# Mutating a nanobody against a Bacteroidales DUF3168 domain-containing protein

Target, a DUF3168 domain-containing protein from Bacteroidales: MITTTDAANILYKDSAIFGLPVFQDGNVPTGIVDEKGRVVIHPKEQSPDSIWKKGFLEVNLFVADTKQGNADLIRLNELERMAIKSFHGTGEFDGTTYKYVVQSTRPLENKDLKAHYINVKVLFKAMNTME

Starting nanobody, numbered sequentially rather than by an antibody scheme: EVQLVESGGGLVQPGRSLTLSCAASGFTVSDYVMGWYRQAPGKQRELVAAISKNATNYADSVKGRFTISRDNAKNSIYLQMNSLRPEDTALYYCARLEPSPSGDPSNYWGQGTQVTVSS

Co-folded model of the target and the binder:
Amino acid sequence: MITTTDAANILYKDSAIFGLPVFQDGNVPTGIVDEKGRVVIHPKEQSPDSIWKKGFLEVNLFVADTKQGNADLIRLNELERMAIKSFHGTGEFDGTTYKYVVQSTRPLENKDLKAHYINVKVLFKAMNTME
Amino acid sequence: EVQLVESGGGLVQPGRSLTLSCAASGFTVSDYVMGWYRQAPGKQRELVAAISKNATNYADSVKGRFTISRDNAKNSIYLQMNSLRPEDTALYYCARLEPSPSGDPSNYWGQGTQVTVSS
Repeated sequence: MITTTDAANILYKDSAIFGLPVFQDGNVPTGIVDEKGRVVIHPKEQSPDSIWKKGFLEVNLFVADTKQGNADLIRLNELERMAIKSFHGTGEFDGTTYKYVVQSTRPLENKDLKAHYINVKVLFKAMNTME
Repeated sequence: EVQLVESGGGLVQPGRSLTLSCAASGFTVSDYVMGWYRQAPGKQRELVAAISKNATNYADSVKGRFTISRDNAKNSIYLQMNSLRPEDTALYYCARLEPSPSGDPSNYWGQGTQVTVSS
């Protein structure tokens, strides 16, 4: 069986590919985003009662604003492209087959963190072992 | 017991090529994000290249010159380094990338292999 926390941990491990510090809900730094950037994983709702358990997670790819206070559009575009092309997976956890894909991306701003980010919505599916 | 053993370092002239190898044991390399880091004297370790099941990522300073690859049958990763520059001189480490709650990676490291680029 794959829980919400297990799905988040799978994405946490795979997010190392972005080359940025990775955090999950409950452990996210409160300060502004520095030049290293930040990946934040937010587990969201699960859909019960299907042959495939389906859930959504959000993966936010933060890039610090330039010293002029503008979005770093080149870096944001690189991260968005990498997420769309590469951030998917199939595997097994605790005898359960899973699959995840990027459902959508969108650019956003967080003024309090002095950063812009790519919001990556991930659809995570866990296969019933009877299949 | 996770072990990472780097090899292939040496002294080379600028503009030449070198291939680094990393043999892994105690785990399957294709199950993890793997990478190469380097550390020049007096500088912080920096990520040079990373490879997952689906993707590669490179530091800007090496894009177009370096290529990370994986051979699952040999449980190994490689770094092909072309057009070497004196600035590439460093101790190169193979790593299994492990994110940590502090945000700093708690990687498993090899011993490192020295690459020196000079006349």

Every structure and effect on binding here is computed, not measured, and reflects how a prediction rates the interface.

## 1. S52T+N54V+P99N

In the nanobody's CDR2, Ser52 rests on target Ile17, while Asn54 contacts target Ser86 and hydrogen-bonds to the His88 backbone. In CDR3, Pro99 sits among target Tyr12, Lys13, Ala16 and Val22.

The variant is predicted to weaken binding, so the start remains the running best. Thr52 only grazes Ile17, Asn99 loses Lys13, and Val54 lies against target His88 and Gly89. Valine's side chain cannot hydrogen-bond, which may contribute.

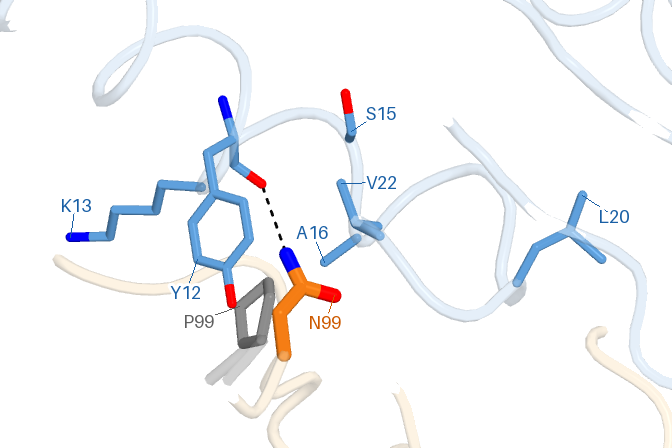
P99N near target Tyr12, Lys13, Ala16 and Val22, with the old side chain gray, the new one orange and target residues blue. Each close-up shows one of several predicted models, with close polar atoms joined by dashes; only those that persist from model to model count as bonds in the text.

## 2. N54S+P99Y

Binder Asn54, bonded to target His88, is shortened, and Pro99, beside target Tyr12 and Val22, becomes aromatic.

This scores far below the start, with no reliable placement on the target. Tyrosine may be too bulky for the proline site, and serine may not reach His88.

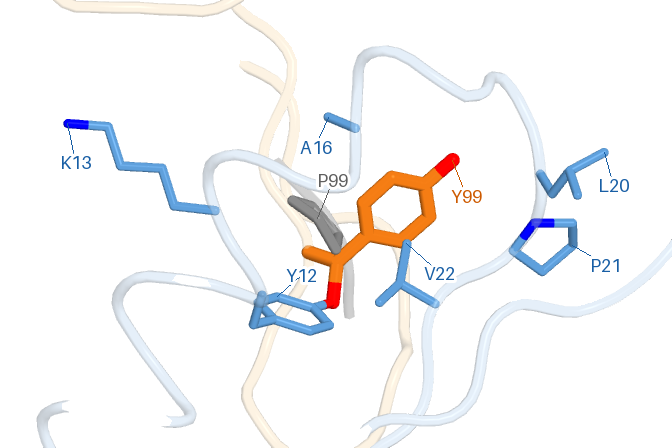
P99Y beside target Tyr12, Ala16 and Val22.

## 3. D31G+Y32N+N57R

In CDR1, Asp31 grazes target Lys13 and Tyr32 leans on it. CDR2's Asn57 hydrogen-bonds to the target backbone at Ile17 and Phe18 and contacts Met82.

The result is expected to be a much stronger binder and becomes the running best. Asn32 now hydrogen-bonds to Lys13, and Arg57 keeps the Ile17 bond and Met82 contact. Binder Ser100 gains a backbone-to-backbone bond with target Val22, and binder Asp60 no longer sits near the like-charged target Glu78. Better polar pairing may explain the gain, but no single mutation can be credited.

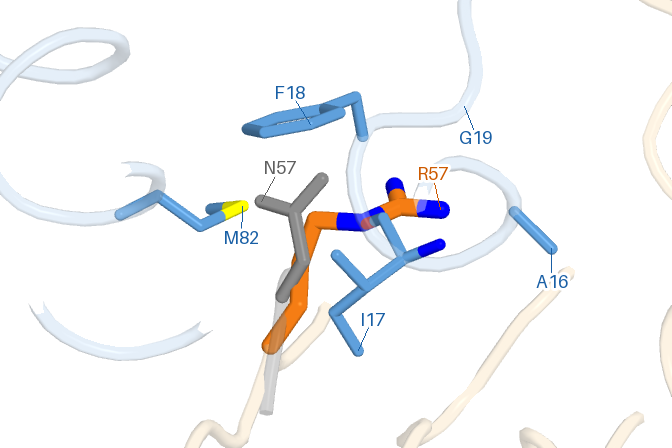
N57R with target Ile17, Phe18 and Met82.

## 4. G31Q+S52D

Binder Gly31 only brushes target Lys13, and Ser52 rests on target Ile17.

The pair is predicted to destabilize the complex and is dropped. Gln31 adds no contact, while Asp52 keeps Ile17 and hydrogen-bonds to target Ser86. Placing a charge beside isoleucine may cost more than that bond repays.

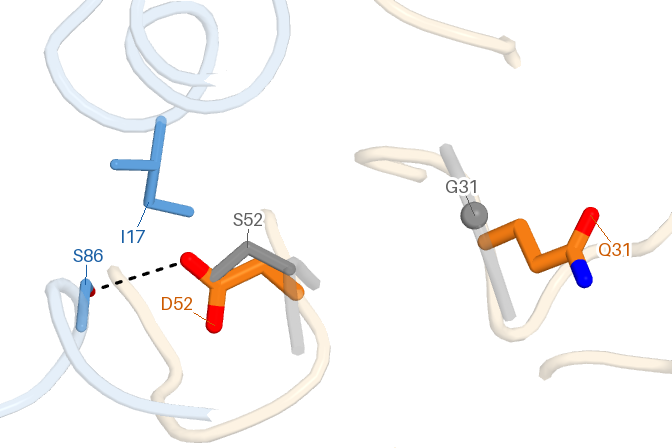
S52D and G31Q, with target Ile17 and Ser86.

## 5. G31T+S100Y

Binder Gly31 lies at the edge of target Lys13, and Ser100 pairs its backbone with that of target Val22.

Predicted binding is much weaker, and no dependable docking emerges. Tyrosine could make the same backbone bond, so its bulk, or lost flexibility at position 31, may be responsible.

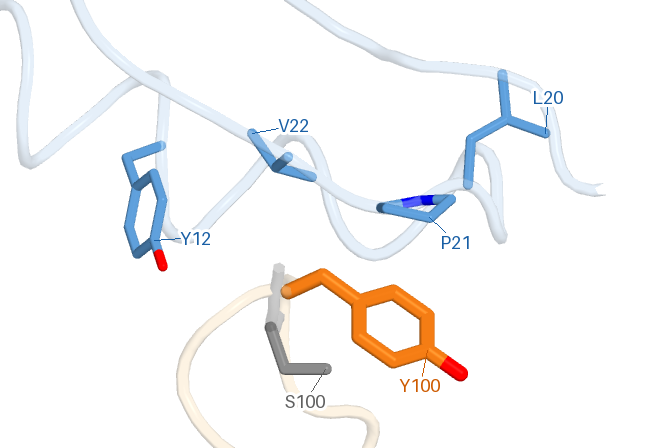
S100Y near target Tyr12, Pro21 and Val22.

## 6. G31S+P101L

Binder Gly31, skimming target Lys13, changes along with CDR3's Pro101, which lies against target Phe23.

The variant scores far below the running best, and its position is uncertain. Leucine is also hydrophobic, so proline's hold on the loop shape may be what matters, though Ser31 could share the blame.

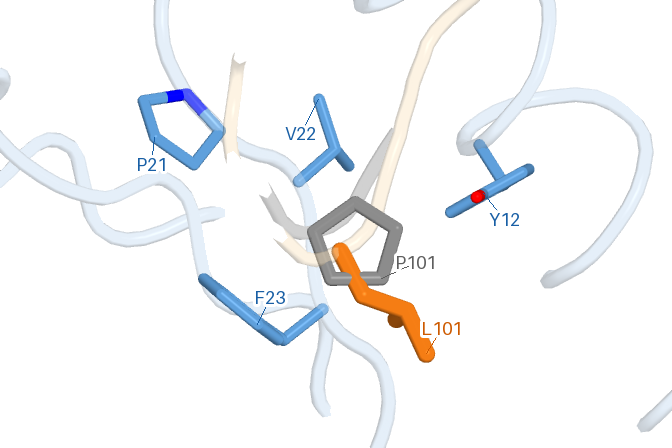
P101L near target Pro21, Val22 and Phe23.

## 7. G31T+N32Y+R57L

Binder Gly31 grazes target Lys13, Asn32 hydrogen-bonds to it, and Arg57 bonds to the target's Ile17 backbone.

Together these are predicted to weaken binding greatly. Thr31 gains a backbone bond to Lys13, but Tyr32 merely leans on that lysine, and Leu57 lies against Ile17 and Met82 without hydrogen bonding. Nonpolar contact seems a poor substitute for the lost side-chain bonds.

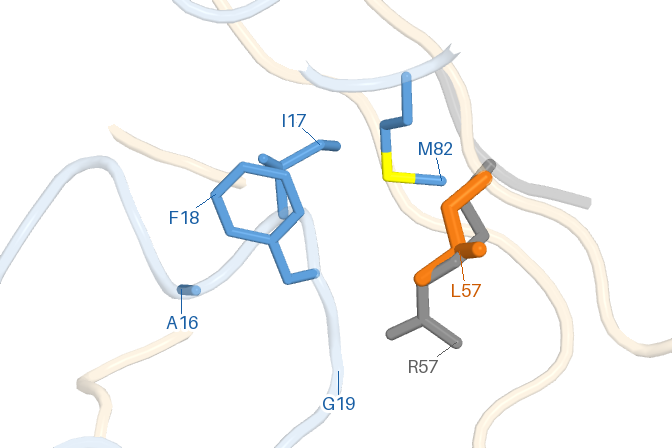
R57L with target Ile17 and Met82.

## 8. P99V+S102Y

In CDR3, Pro99 nestles between the target's Tyr12 helix and Val22, and the Ser102 backbone hydrogen-bonds to target Lys36.

A much weaker binder is expected, with no trustworthy arrangement of the complex. Valine is near proline in size but lacks its ring, so a looser loop is one possibility, and crowding by Tyr102 another.

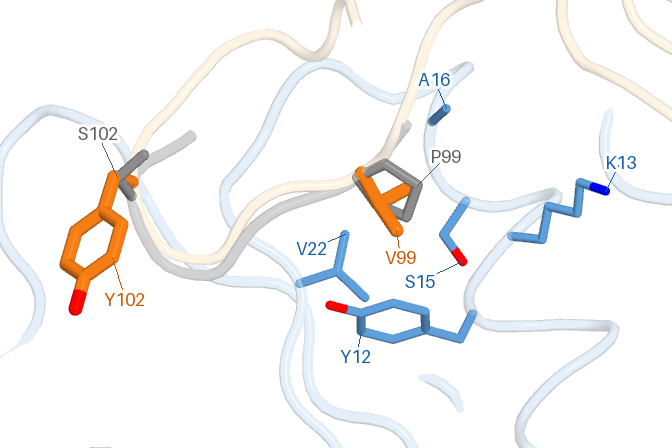
P99V and S102Y, with target Tyr12, Ala16 and Val22.

## 9. V33Y+S100R

CDR1's Val33 fits against target Asp14, Ala16 and Ile17, while binder Ser100 holds the backbone of target Val22.

The mutations are predicted to destabilize the complex severely, leaving the contacts unresolved. Both add bulk, and tyrosine may not fit where valine meets the helix.

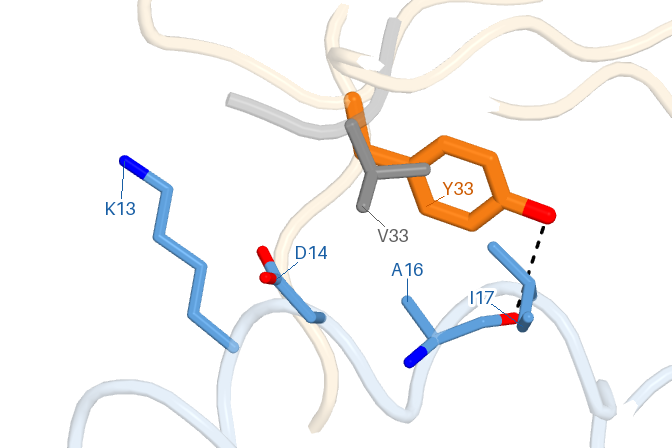
V33Y beside target Asp14, Ala16 and Ile17.

## 10. R57N+S102Y

Binder Arg57, touching target Ile17 and Met82, reverts to asparagine, and Ser102, bonded to target Lys36, becomes tyrosine.

This scores far below the running best. Asn57 keeps the arginine's contacts, whereas Tyr102 loses the Lys36 bond, and binder Val33 loses target Asp14. Both variants containing S102Y fare badly, which casts suspicion on it without isolating it.

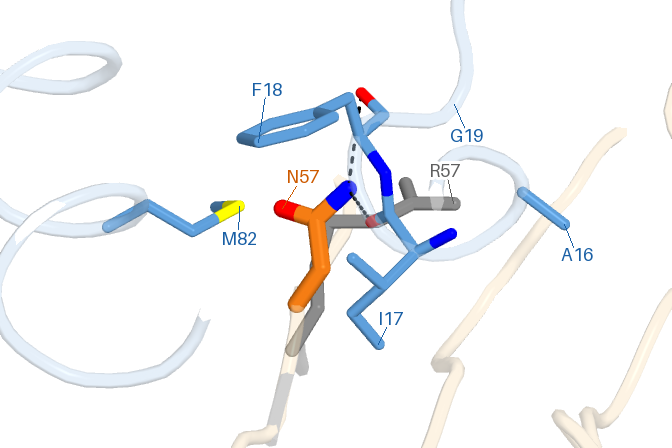
R57N with target Ile17, Phe18 and Met82.

## 11. P99F+D104R

Binder Pro99 sits against target Tyr12 and Val22, and CDR3's Asp104 just reaches target Lys36.

Binding is predicted to weaken sharply, and the nanobody cannot be placed reliably. Phenylalanine may overfill the proline site, and arginine may repel Lys36.

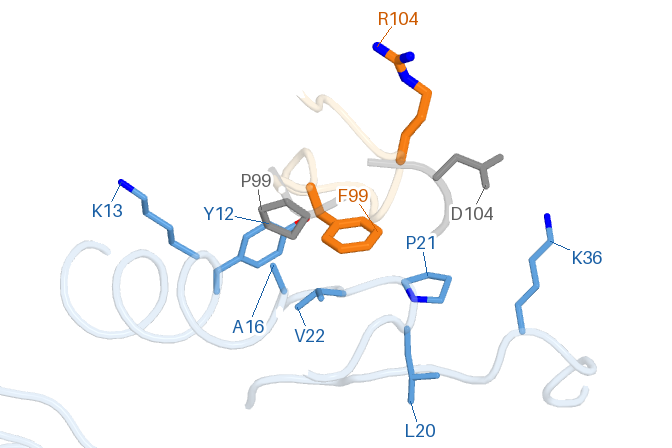
P99F and D104R, with target Tyr12, Val22 and Lys36.

## 12. R57Y+P99S+P101Y

This replaces binder Arg57, bonded to target Ile17, and the prolines that meet target Tyr12 and Phe23.

The variant is expected to be a far weaker binder, with no clear binding mode. Losing Pro99 and Pro101 plausibly loosens CDR3, and tyrosine may not reproduce arginine's hydrogen bond.

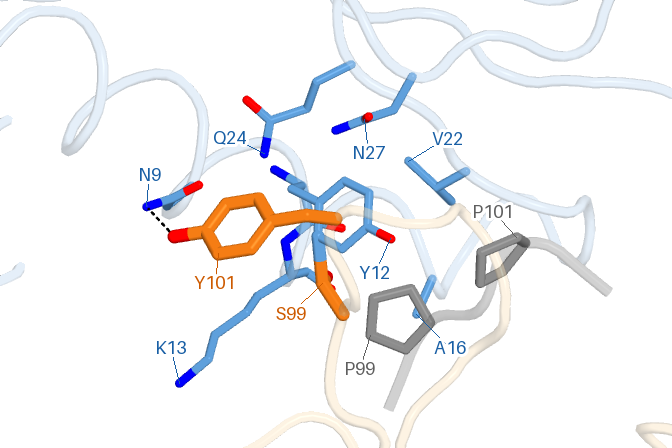
P99S and P101Y near target Tyr12, Val22 and Gln24.

## 13. A50G+L97Y

CDR2's Ala50 and CDR3's Leu97 make only glancing contact, with target Ile17 and Ala16 respectively.

The pair scores below the running best. Tyr97 settles against target Lys13 and Ala16, but the nanobody shifts, and its Val33 and Ser52 come off Ile17. The larger ring may gain its contacts by displacing others.

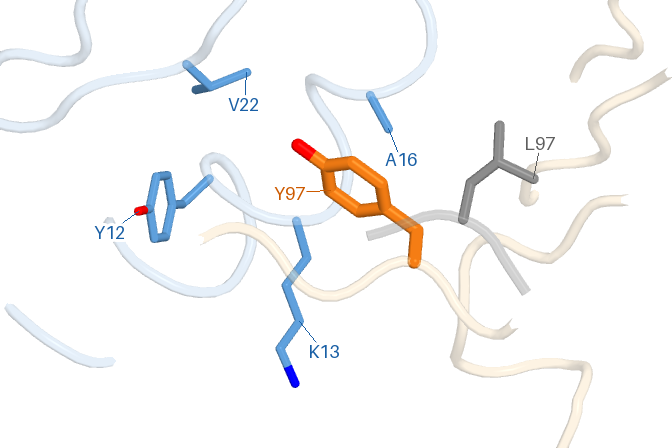
L97Y with target Lys13 and Ala16.

## 14. S52G+E98Y

Binder Ser52 rests on target Ile17, and CDR3's Glu98 hardly reaches target Ala16.

This variant is predicted to strengthen binding and becomes the running best. Binder Tyr98 lies against target Tyr12 and Lys13, while Gly52 only brushes Ile17. An aromatic ring covering the target's tyrosine and the lysine's hydrocarbon stem is a plausible gain, though glycine may also contribute.

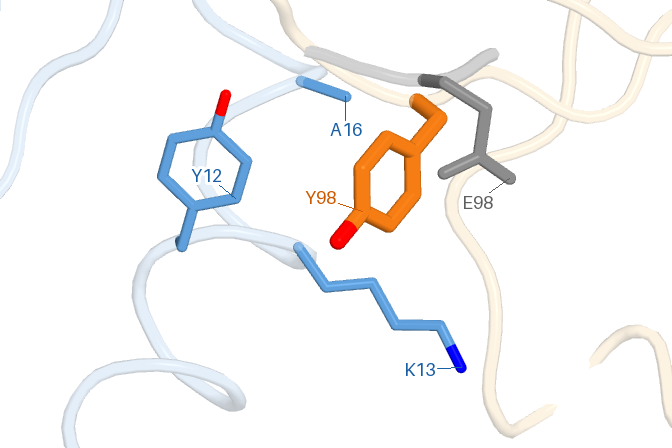
E98Y with target Tyr12, Lys13 and Ala16.

## 15. A50W+P99F+S100W

Large aromatics replace binder Ala50, near target Ile17, along with Pro99 and Ser100, which engage target Tyr12 and Val22.

The complex is predicted to be strongly destabilized, and its geometry is uncertain. These close-fitting sites probably lack room for the rings.

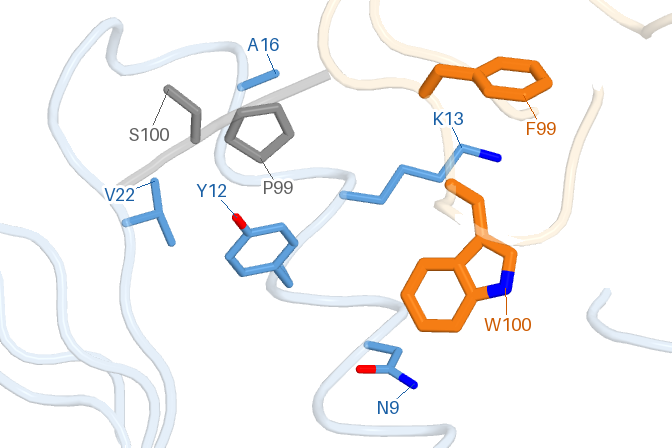
S100W and P99F, laid onto the earlier design's pose, near target Tyr12, Lys13 and Val22.

## 16. N54R+R57Q

Binder Asn54 hydrogen-bonds to the backbone and side chain of target His88. Arg57 bonds to the target's Ile17 backbone and contacts Met82.

A much weaker binder is expected, again without a reliable placement. Both replacements can donate hydrogen bonds, so reach and geometry may matter more than polarity alone.

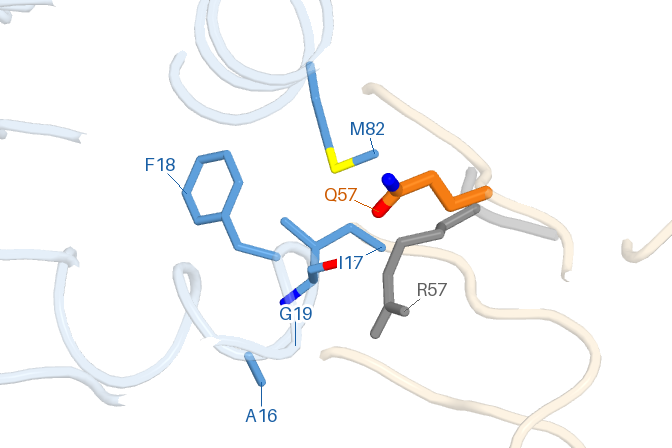
R57Q, laid onto the earlier design's pose, near target Ile17 and Met82.

## 17. G31A+N32S+S102D

In the running best, the Gly31 backbone and Asn32 hydrogen-bond to target Lys13, and the Ser102 backbone bonds to target Lys36.

The variant scores far below that design, and all those bonds disappear. Ala31 grazes target Asp14, Ser32 has no steady contact, and Asp102 scarcely meets Lys36 despite its complementary charge. The lost bonds probably account for the drop.

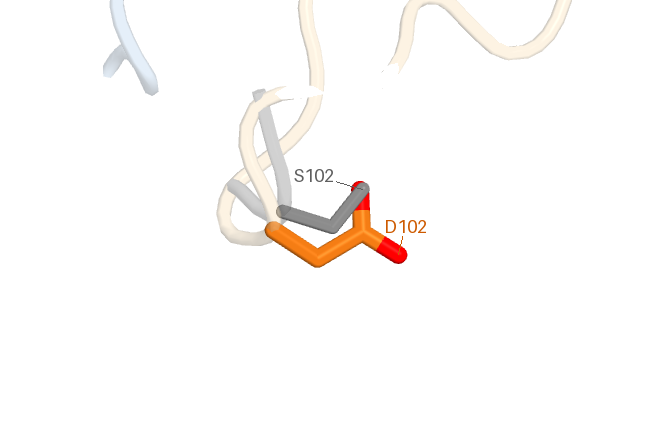
S102D, with no target residue close enough to be drawn.

## What this target wants from a binder

The best design overall is variant 14, carrying D31G+Y32N+S52G+N57R+E98Y. It scores far above the start, and its interface is confidently predicted.

Final sequence: EVQLVESGGGLVQPGRSLTLSCAASGFTVSGNVMGWYRQAPGKQRELVAAIGKNATRYADSVKGRFTISRDNAKNSIYLQMNSLRPEDTALYYCARLYPSPSGDPSNYWGQGTQVTVSS

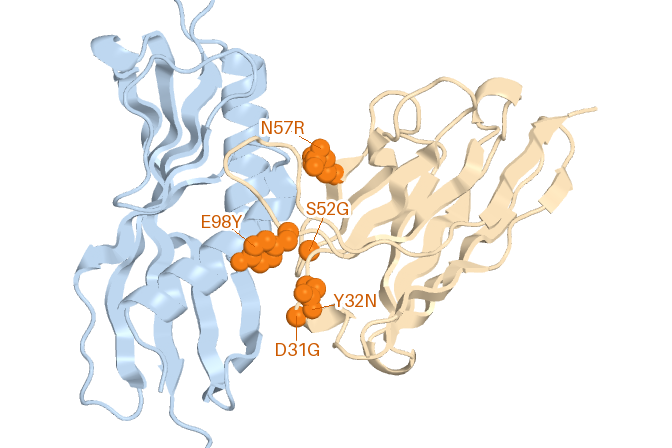
The whole final complex, with the target pale blue, the binder pale orange and side chains that differ from the start as orange spheres.

Mutations always come in groups here, so preferences at single positions are inferences. In CDR1, the predictions favor Gly31 and Asn32 for hydrogen bonding to target Lys13, and compact Val33 against the same helix.

In CDR2, they favor a small residue at 52, Asn54 bonding to target His88, and long Arg57 reaching the target's Ile17 backbone and Met82. Two unmutated binder residues also take part. Ala55 rests on target Lys85 and Ser86, and Lys53 forms a salt bridge with target Asp14 while meeting the target's Tyr98 and Tyr100.

In CDR3, they favor an aromatic at binder position 98 over target Tyr12 and Lys13, followed by an unchanged stretch. Pro99 and Pro101 supply rigid nonpolar contact, and small Ser100 and Ser102 bond through their backbones to target Val22 and Lys36.

The predictions argue against replacing either proline, adding bulk at binder positions 33, 97, 100 or 102, and trading the hydrogen bonds at 32, 54 and 57 for hydrophobic contact.